Researcher: The target is the J domain of human DnaJ homolog subfamily B member 2: ASYYEILDVPRSASADDIKKAYRRKALQWHPDKNPDNKEFAEKKFKEVAEAYEVLSDKHKREIYDRYGRE

The starting nanobody, numbered sequentially along its chain, is: DVQLVESGGGLVQPGGSLRLSCAASGFTFSSYTMGWFRQAPGKEREFIGAISRSGDFTYYAISERGRFTISRDNSKNTLYLQMNSLRPEDTAVYYCAAGSDDGFNGIFSEDYDYWGQGTLVTVSS

A model of the two together, with the target as the first chain:
Amino acid sequence: ASYYEILDVPRSASADDIKKAYRRKALQWHPDKNPDNKEFAEKKFKEVAEAYEVLSDKHKREIYDRYGRE
Amino acid sequence: DVQLVESGGGLVQPGGSLRLSCAASGFTFSSYTMGWFRQAPGKEREFIGAISRSGDFTYYAISERGRFTISRDNSKNTLYLQMNSLRPEDTAVYYCAAGSDDGFNGIFSEDYDYWGQGTLVTVSS
């Protein structure tokens, strides 16, 4: 899934929208909030955090939009 | 009164290793998410990584590429940062920080309630 899909935001999302989405998704998947599904939640949390790290940096986002994750 | 006191900083050669400690007092350490941040001269404070209350979950900034390891010992109220393969670019003041359990958004400095004074790490030959 794309980073935009991981954060549930449109490709046109603003920086503020991306930060809000990160906060919501990170809380949802926090391992301490998902005790019965910890390994899955950790995987999802890391995906959410990685999506934010790329999409919140203008330069990294431009590269991602052009080439994808690689 | 809440205190976080970093120690273990100093001068190290490139390629070397350092272990930083953060001694906590004045709050229930095991109830807090802990994070490490750093600030190099002329740059903004940068997230390094965070560790959950129990220590079972860690998350690191992508830029660290597995060189750093965060751990905690809740029986000693101490947070650790093991830094390996150090580079001149790692020169910075390193800070530990504590956030309430629901603040494990992890990467934002504004979500942390308490901060240490910092310990200087200089990586130079």

Modeller: All structures and binding outcomes here are computed predictions, plausible but unmeasured.

Researcher: If we introduce Asp56Phe and Asp102Tyr into the binder, should we expect it to improve?

Modeller: No, expect a decline. Phenylalanine cannot keep Asp56's salt bridge to target Lys38, which may matter, while Asp102 has no stable contact to lose. The variant has no reliable pose.

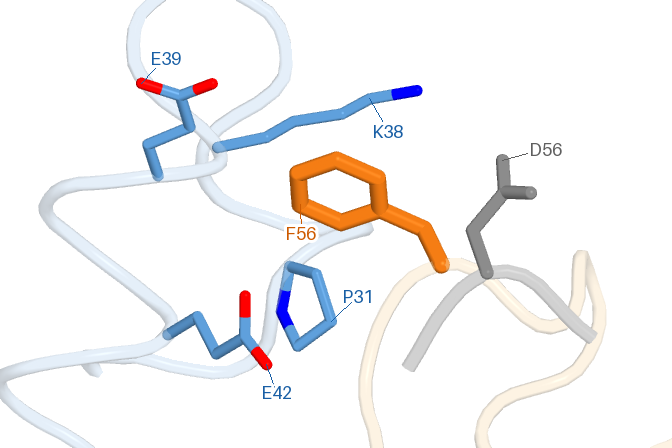
Asp56Phe near target Lys38 and Glu42, with the old side chain gray, the new orange and target residues blue. Only one of the repeated predictions is pictured each time, with dashes for its possible hydrogen bonds; the text counts only contacts that most of the models share.

Researcher: Is predicted binding better after Phe57Lys and Phe108Thr, or not?

Modeller: It's worse. Phe57 rests against target Pro31, Glu42, Phe45 and Lys46, and Phe108 against target Lys19, Tyr22, Arg23 and Tyr52. The new contacts are uncertain, but polar replacements probably cover these patches poorly.

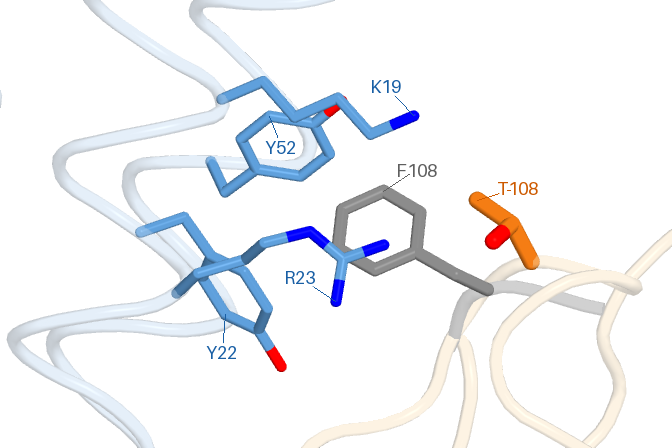
Phe108Thr, laid onto the earlier pose, beside target Lys19, Tyr22, Arg23 and Tyr52.

Researcher: Compared with the running best, does the Asp101Ala and Asn105Phe version have improved binding?

Modeller: No, predicted binding is on a par, so the starting design stays. Position 101 makes no lasting contact either way. Phe105 keeps the backbone hydrogen bond to target Tyr22 but shifts its packing from that residue to target Phe45.

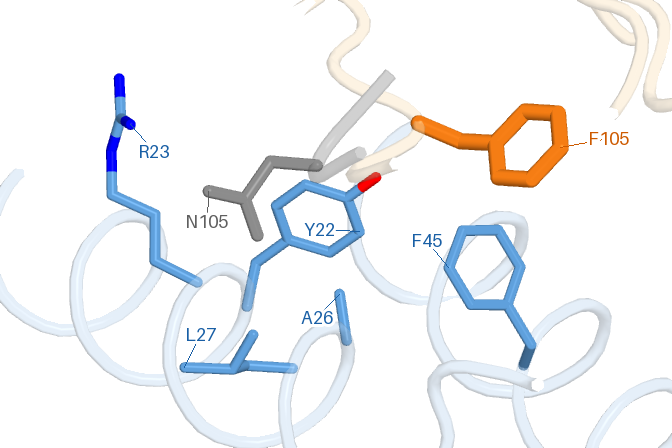
Asn105Phe near target Tyr22 and Phe45.

Researcher: True or false: with Phe108Leu and Asp111Glu, the binder no longer binds as well as the running best.

Modeller: False; it is predicted to bind better and becomes the running best. Leu108 covers the same patch as phenylalanine, and the longer Glu111 keeps the salt bridge to target Arg23. Binder Tyr59 gains a hydrogen bond to target Glu50's backbone, while Asn105 loses its bond to target Tyr22. Neither mutation can be credited alone.

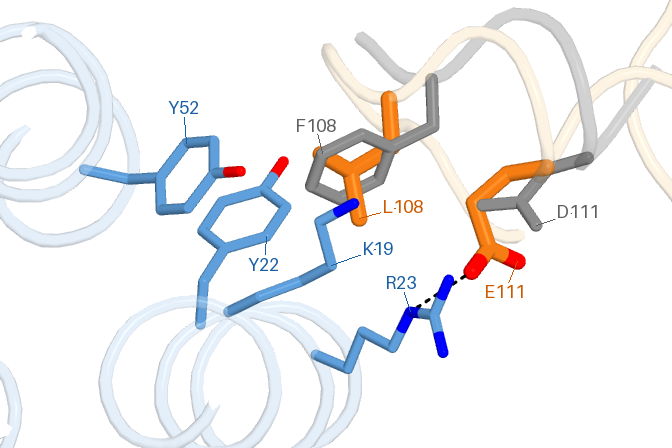
Phe108Leu and Asp111Glu beside target Lys19, Tyr22, Arg23 and Tyr52.

Researcher: Does the Leu108Phe and Glu110Asp variant gain or lose affinity?

Modeller: It loses predicted affinity, and its placement is uncertain. Position 108 reverts to the bulkier ring, and the shorter aspartate may struggle to reach target Lys19 and Arg23, Glu110's salt-bridge partners.

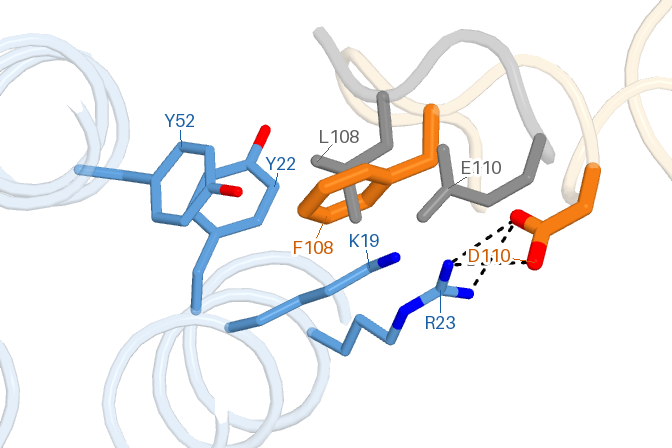
Leu108Phe and Glu110Asp beside target Lys19, Tyr22, Arg23 and Tyr52.

Researcher: With Tyr59Lys and Asn105Tyr, should we expect improvement?

Modeller: No, expect a large decline. Tyr59 lies against target Phe45, Lys46 and Ala49 and hydrogen-bonds to target Glu53 and Glu50's backbone, whereas Asn105 only grazes target His30. No dependable pose emerges, but losing Tyr59's ring and hydroxyl is a plausible cost.

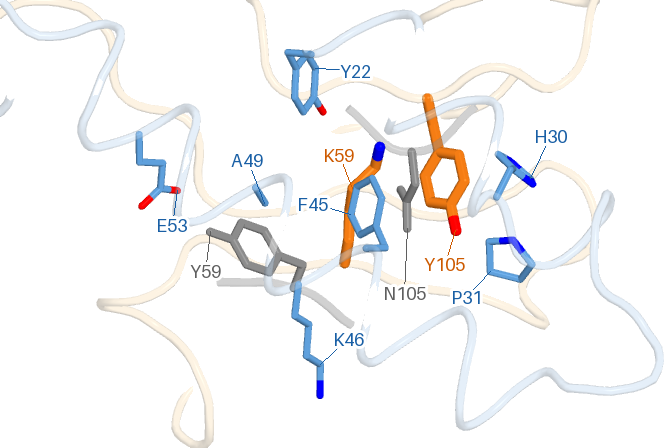
Tyr59Lys and Asn105Tyr near target His30, Phe45, Lys46 and Glu53.

Researcher: Is binding better after Asn105Phe and Glu111Asp, or not?

Modeller: Not better; the prediction is about unchanged, so neither is kept. Phe105 reaches target Phe45, and its backbone bonds to target Tyr22, but Asp111 loses the salt bridge to target Arg23 and Leu108 loses some packing. Gains and losses may cancel.

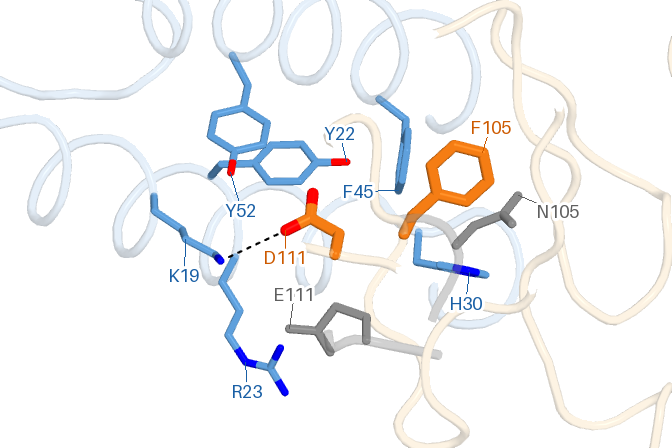
Asn105Phe and Glu111Asp near target Tyr22, Arg23 and Phe45.

Researcher: Against the running best, does the Ser52Arg and Leu108Val version bind better?

Modeller: No, modelled binding declines, with no trustworthy pose. Binder Ser52 only brushes target Asp32, and arginine needs much more room. Valine may also be too short for leucine's patch around target Tyr22.

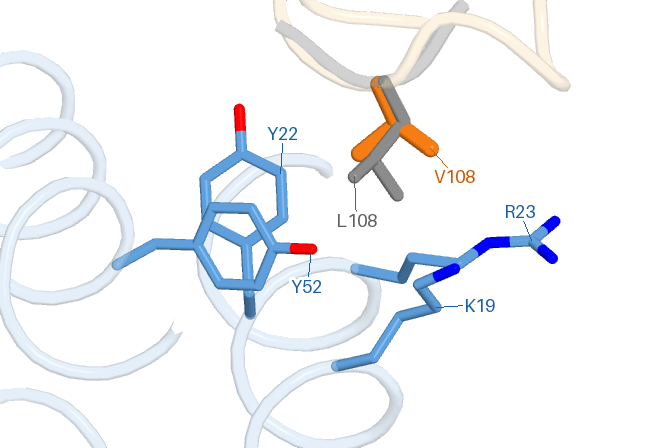
Leu108Val beside target Lys19, Tyr22, Arg23 and Tyr52.

Researcher: True or false: with Asp102Trp and Ile107Trp, binding falls below the running best.

Modeller: True, it is predicted to bind far less well. Asp102 skims target Leu27 and Lys33, while Ile107 nestles against target Tyr22 and Tyr52. Tryptophan may be too bulky, though the new arrangement is unresolved.

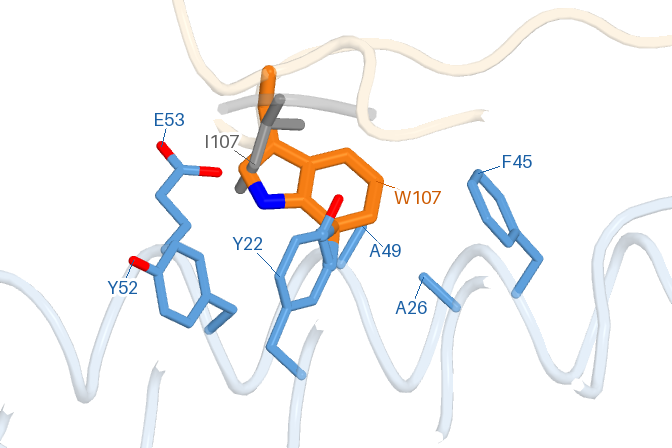
Ile107Trp near target Tyr22, Ala49, Tyr52 and Glu53.

Researcher: Does the Phe57Thr and Leu108Ile variant gain or lose affinity?

Modeller: It is expected to lose affinity, and cannot be placed reliably. Threonine removes the ring lying against target Pro31 and Phe45, and isoleucine branches nearer the backbone than leucine. Either could spoil packing.

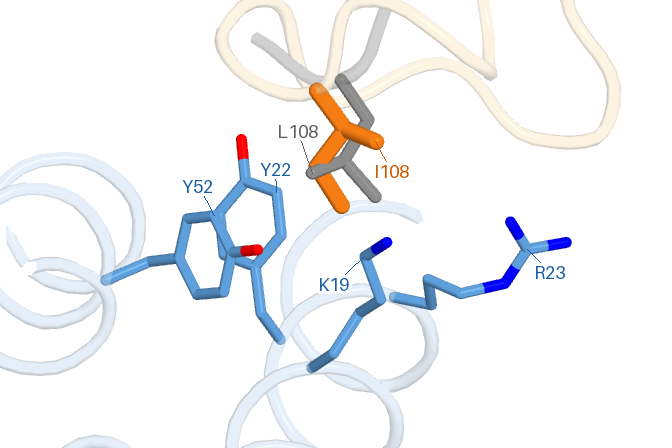
Leu108Ile beside target Lys19, Tyr22, Arg23 and Tyr52.

Researcher: If we introduce Asn105Phe and Leu108Phe, should the binder improve?

Modeller: No, expect no meaningful change; the running best stands. Phe105 again meets target Phe45, while Phe108 shifts to target Tyr52, Glu53 and Ser56. Binder Glu110 loses its salt bridges, but Asp102 now pairs with target Arg23, perhaps compensating.

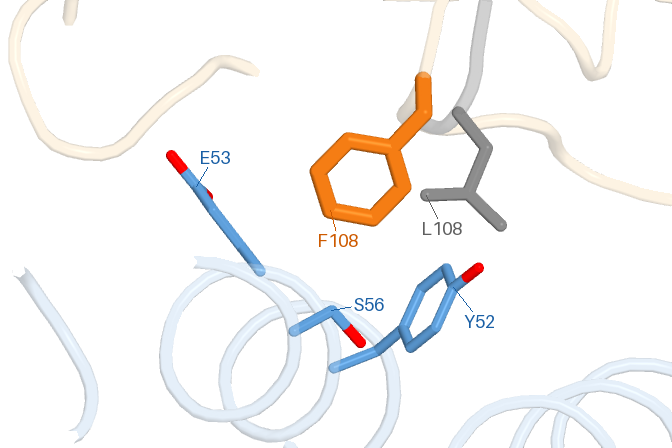
Leu108Phe by target Tyr52, Glu53 and Ser56, with the old binder laid onto the new pose.

Researcher: Is predicted binding better after Asp56Lys and Gly106Asn, or not?

Modeller: It's far worse. Lysine puts a positive charge where Asp56 pairs with target Lys38, and asparagine adds bulk where Gly106 lightly touches target Tyr22. Without a credible pose, repulsion and crowding remain inferences.

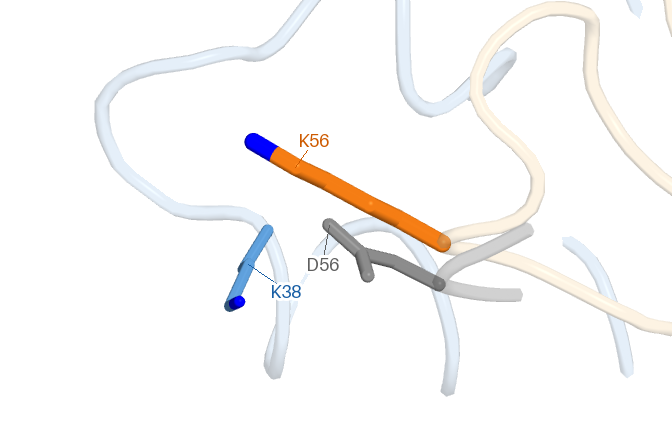
Asp56Lys beside target Lys38.

Researcher: Compared with the running best, do Phe104Val and Ile107Leu improve binding?

Modeller: No, computed binding is comparable, and neither carries forward. Val104 still contacts target Ala26 and Leu27. Leu107 retains target Tyr22 and Tyr52 and adds Glu53, so these hydrophobic swaps appear tolerated.

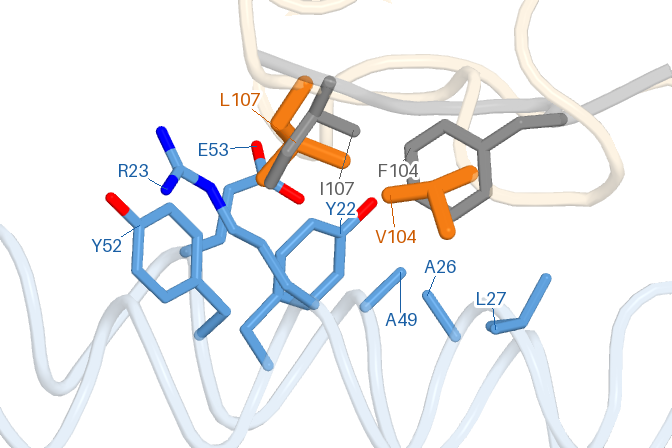
Phe104Val and Ile107Leu near target Tyr22, Ala26, Leu27 and Tyr52.

Researcher: True or false: with Asn105Phe and Ile107His, the binder no longer matches the running best's binding.

Modeller: False; it is predicted to bind far better and becomes the running best. Phe105 packs against target His30 and Phe45. His107 keeps isoleucine's contacts, adds packing with target Ala49 and Glu53, and hydrogen-bonds to target Tyr22 and Glu53, as a hydrocarbon side chain cannot. Asn105Phe's earlier pairings are neutral, which points toward histidine or the combination, but no variant isolates either.

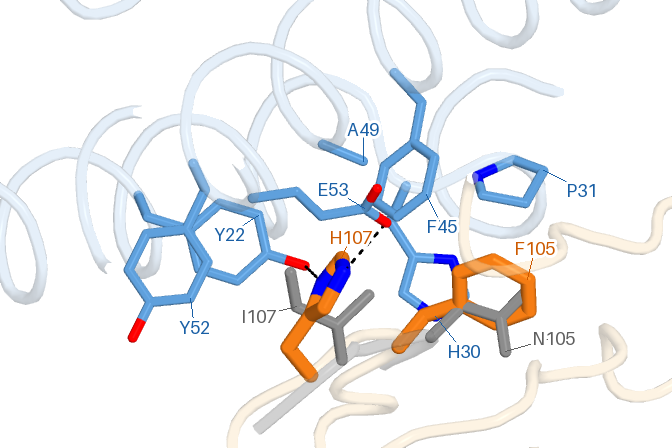
Asn105Phe and Ile107His near target Tyr22, His30, Phe45 and Glu53.

Researcher: Does the Ser52Met and His107Met variant gain or lose affinity?

Modeller: It loses a great deal of predicted affinity. Met107 keeps much of the packing but none of histidine's hydrogen bonds. Met52 reaches target His30 and Phe45, while binder Arg53 and Asp102 lose backbone bonds to target Asp32 and Lys33. Nonpolar contact apparently cannot replace those bonds.

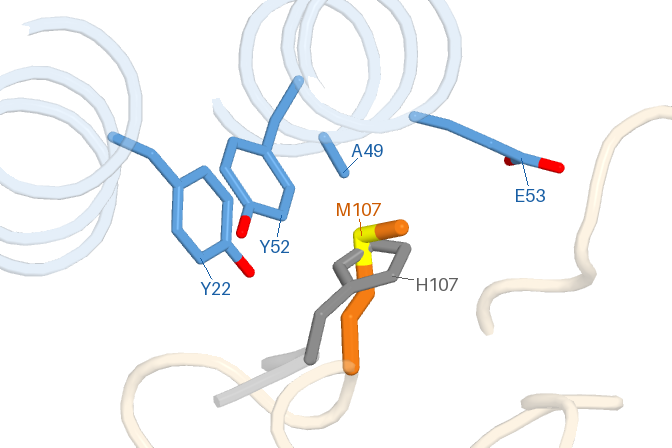
His107Met among target Tyr22, Ala49, Tyr52 and Glu53.

Researcher: With Ser52Asn and Phe57Tyr, should we expect improvement?

Modeller: Yes, improvement is expected, making this the running best. Asn52 packs against and hydrogen-bonds to target Asp32, which serine hardly reaches. Tyr57 keeps target Pro31 and Glu42 but leaves Phe45 and Lys46. Binder Arg65 gains a salt bridge to target Glu50. Together, the gains seem to outweigh new like-charge approaches of Asp56 to target Glu42 and Arg65 to target Lys46.

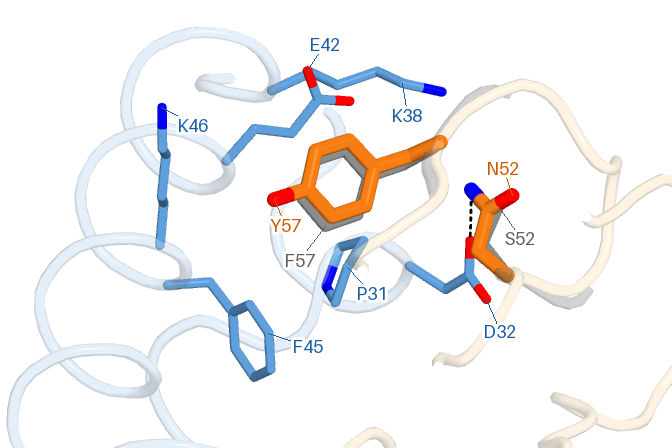
Ser52Asn and Phe57Tyr near target Pro31, Asp32 and Glu42.

Researcher: Is predicted binding better after Tyr59Leu and Gly103Leu, or not?

Modeller: It's worse. Leu59 still meets target Phe45 and Ala49 but has no hydroxyl for target Glu53. Leu103 loses glycine's backbone bond to target His30, and binder His107 loses its side-chain hydrogen bonds, suggesting a disturbed polar network.

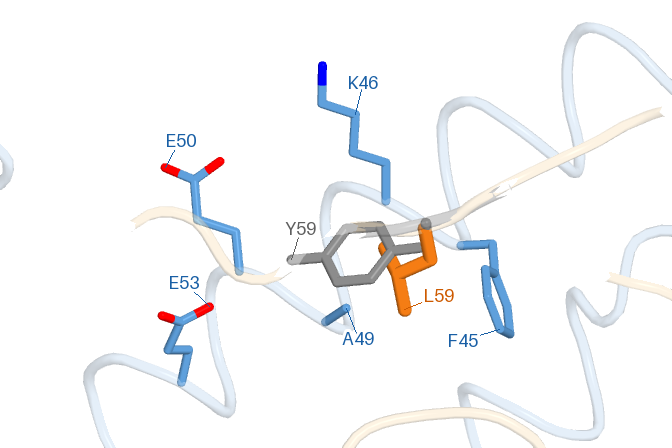
Tyr59Leu near target Phe45, Lys46, Ala49 and Glu53.

Researcher: Against the running best, does the Thr33Ile and Leu108Asp version bind better?

Modeller: No, predicted binding declines sharply, leaving no clear pose. Thr33 scarcely contacts target His30 and Asp32. Asp108 puts a short, charged group where leucine packs against target Tyr22 and Tyr52, probably a poor trade despite the positive charges nearby.

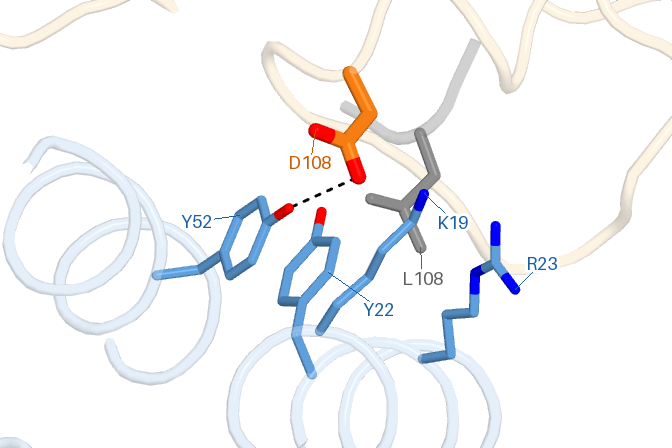
Leu108Asp beside target Lys19, Tyr22, Arg23 and Tyr52.

Researcher: Which design is best overall?

Modeller: The one carrying Ser52Asn, Phe57Tyr, Asn105Phe, Ile107His, Phe108Leu and Asp111Glu, with a confidently modelled interface and far better predicted binding than the start: DVQLVESGGGLVQPGGSLRLSCAASGFTFSSYTMGWFRQAPGKEREFIGAINRSGDYTYYAISERGRFTISRDNSKNTLYLQMNSLRPEDTAVYYCAAGSDDGFFGHLSEEYDYWGQGTLVTVSS

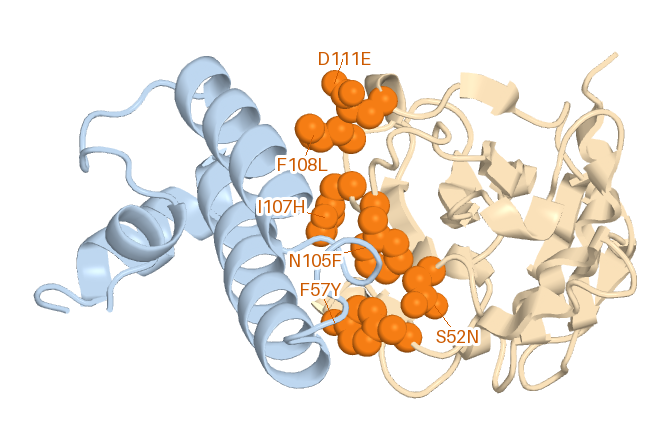
The final complex, with the target pale blue, the binder pale orange and mutated side chains as orange spheres.

Researcher: What does this target want from a binder?

Modeller: In the binder's CDR3 loop, the predictions favor phenylalanine at 105 against target His30 and Phe45, together with a compact hydrogen-bonding ring, histidine, at 107 between target Tyr22 and Glu53. Leucine suits 108, with glutamates at 110 and 111 facing the target's Lys19 and Arg23 patch.

In CDR2, they favor Asn52 and Arg53 around target Asp32, an acid at 56 for target Lys38, an aromatic ring at 57, and tyrosine at 59 for both packing and hydrogen bonding.

Because mutations come in pairs, individual blame is tentative, but the predictions disfavor lysine at 56, 57 or 59, tryptophan or methionine at 107, and polar or beta-branched side chains at 108.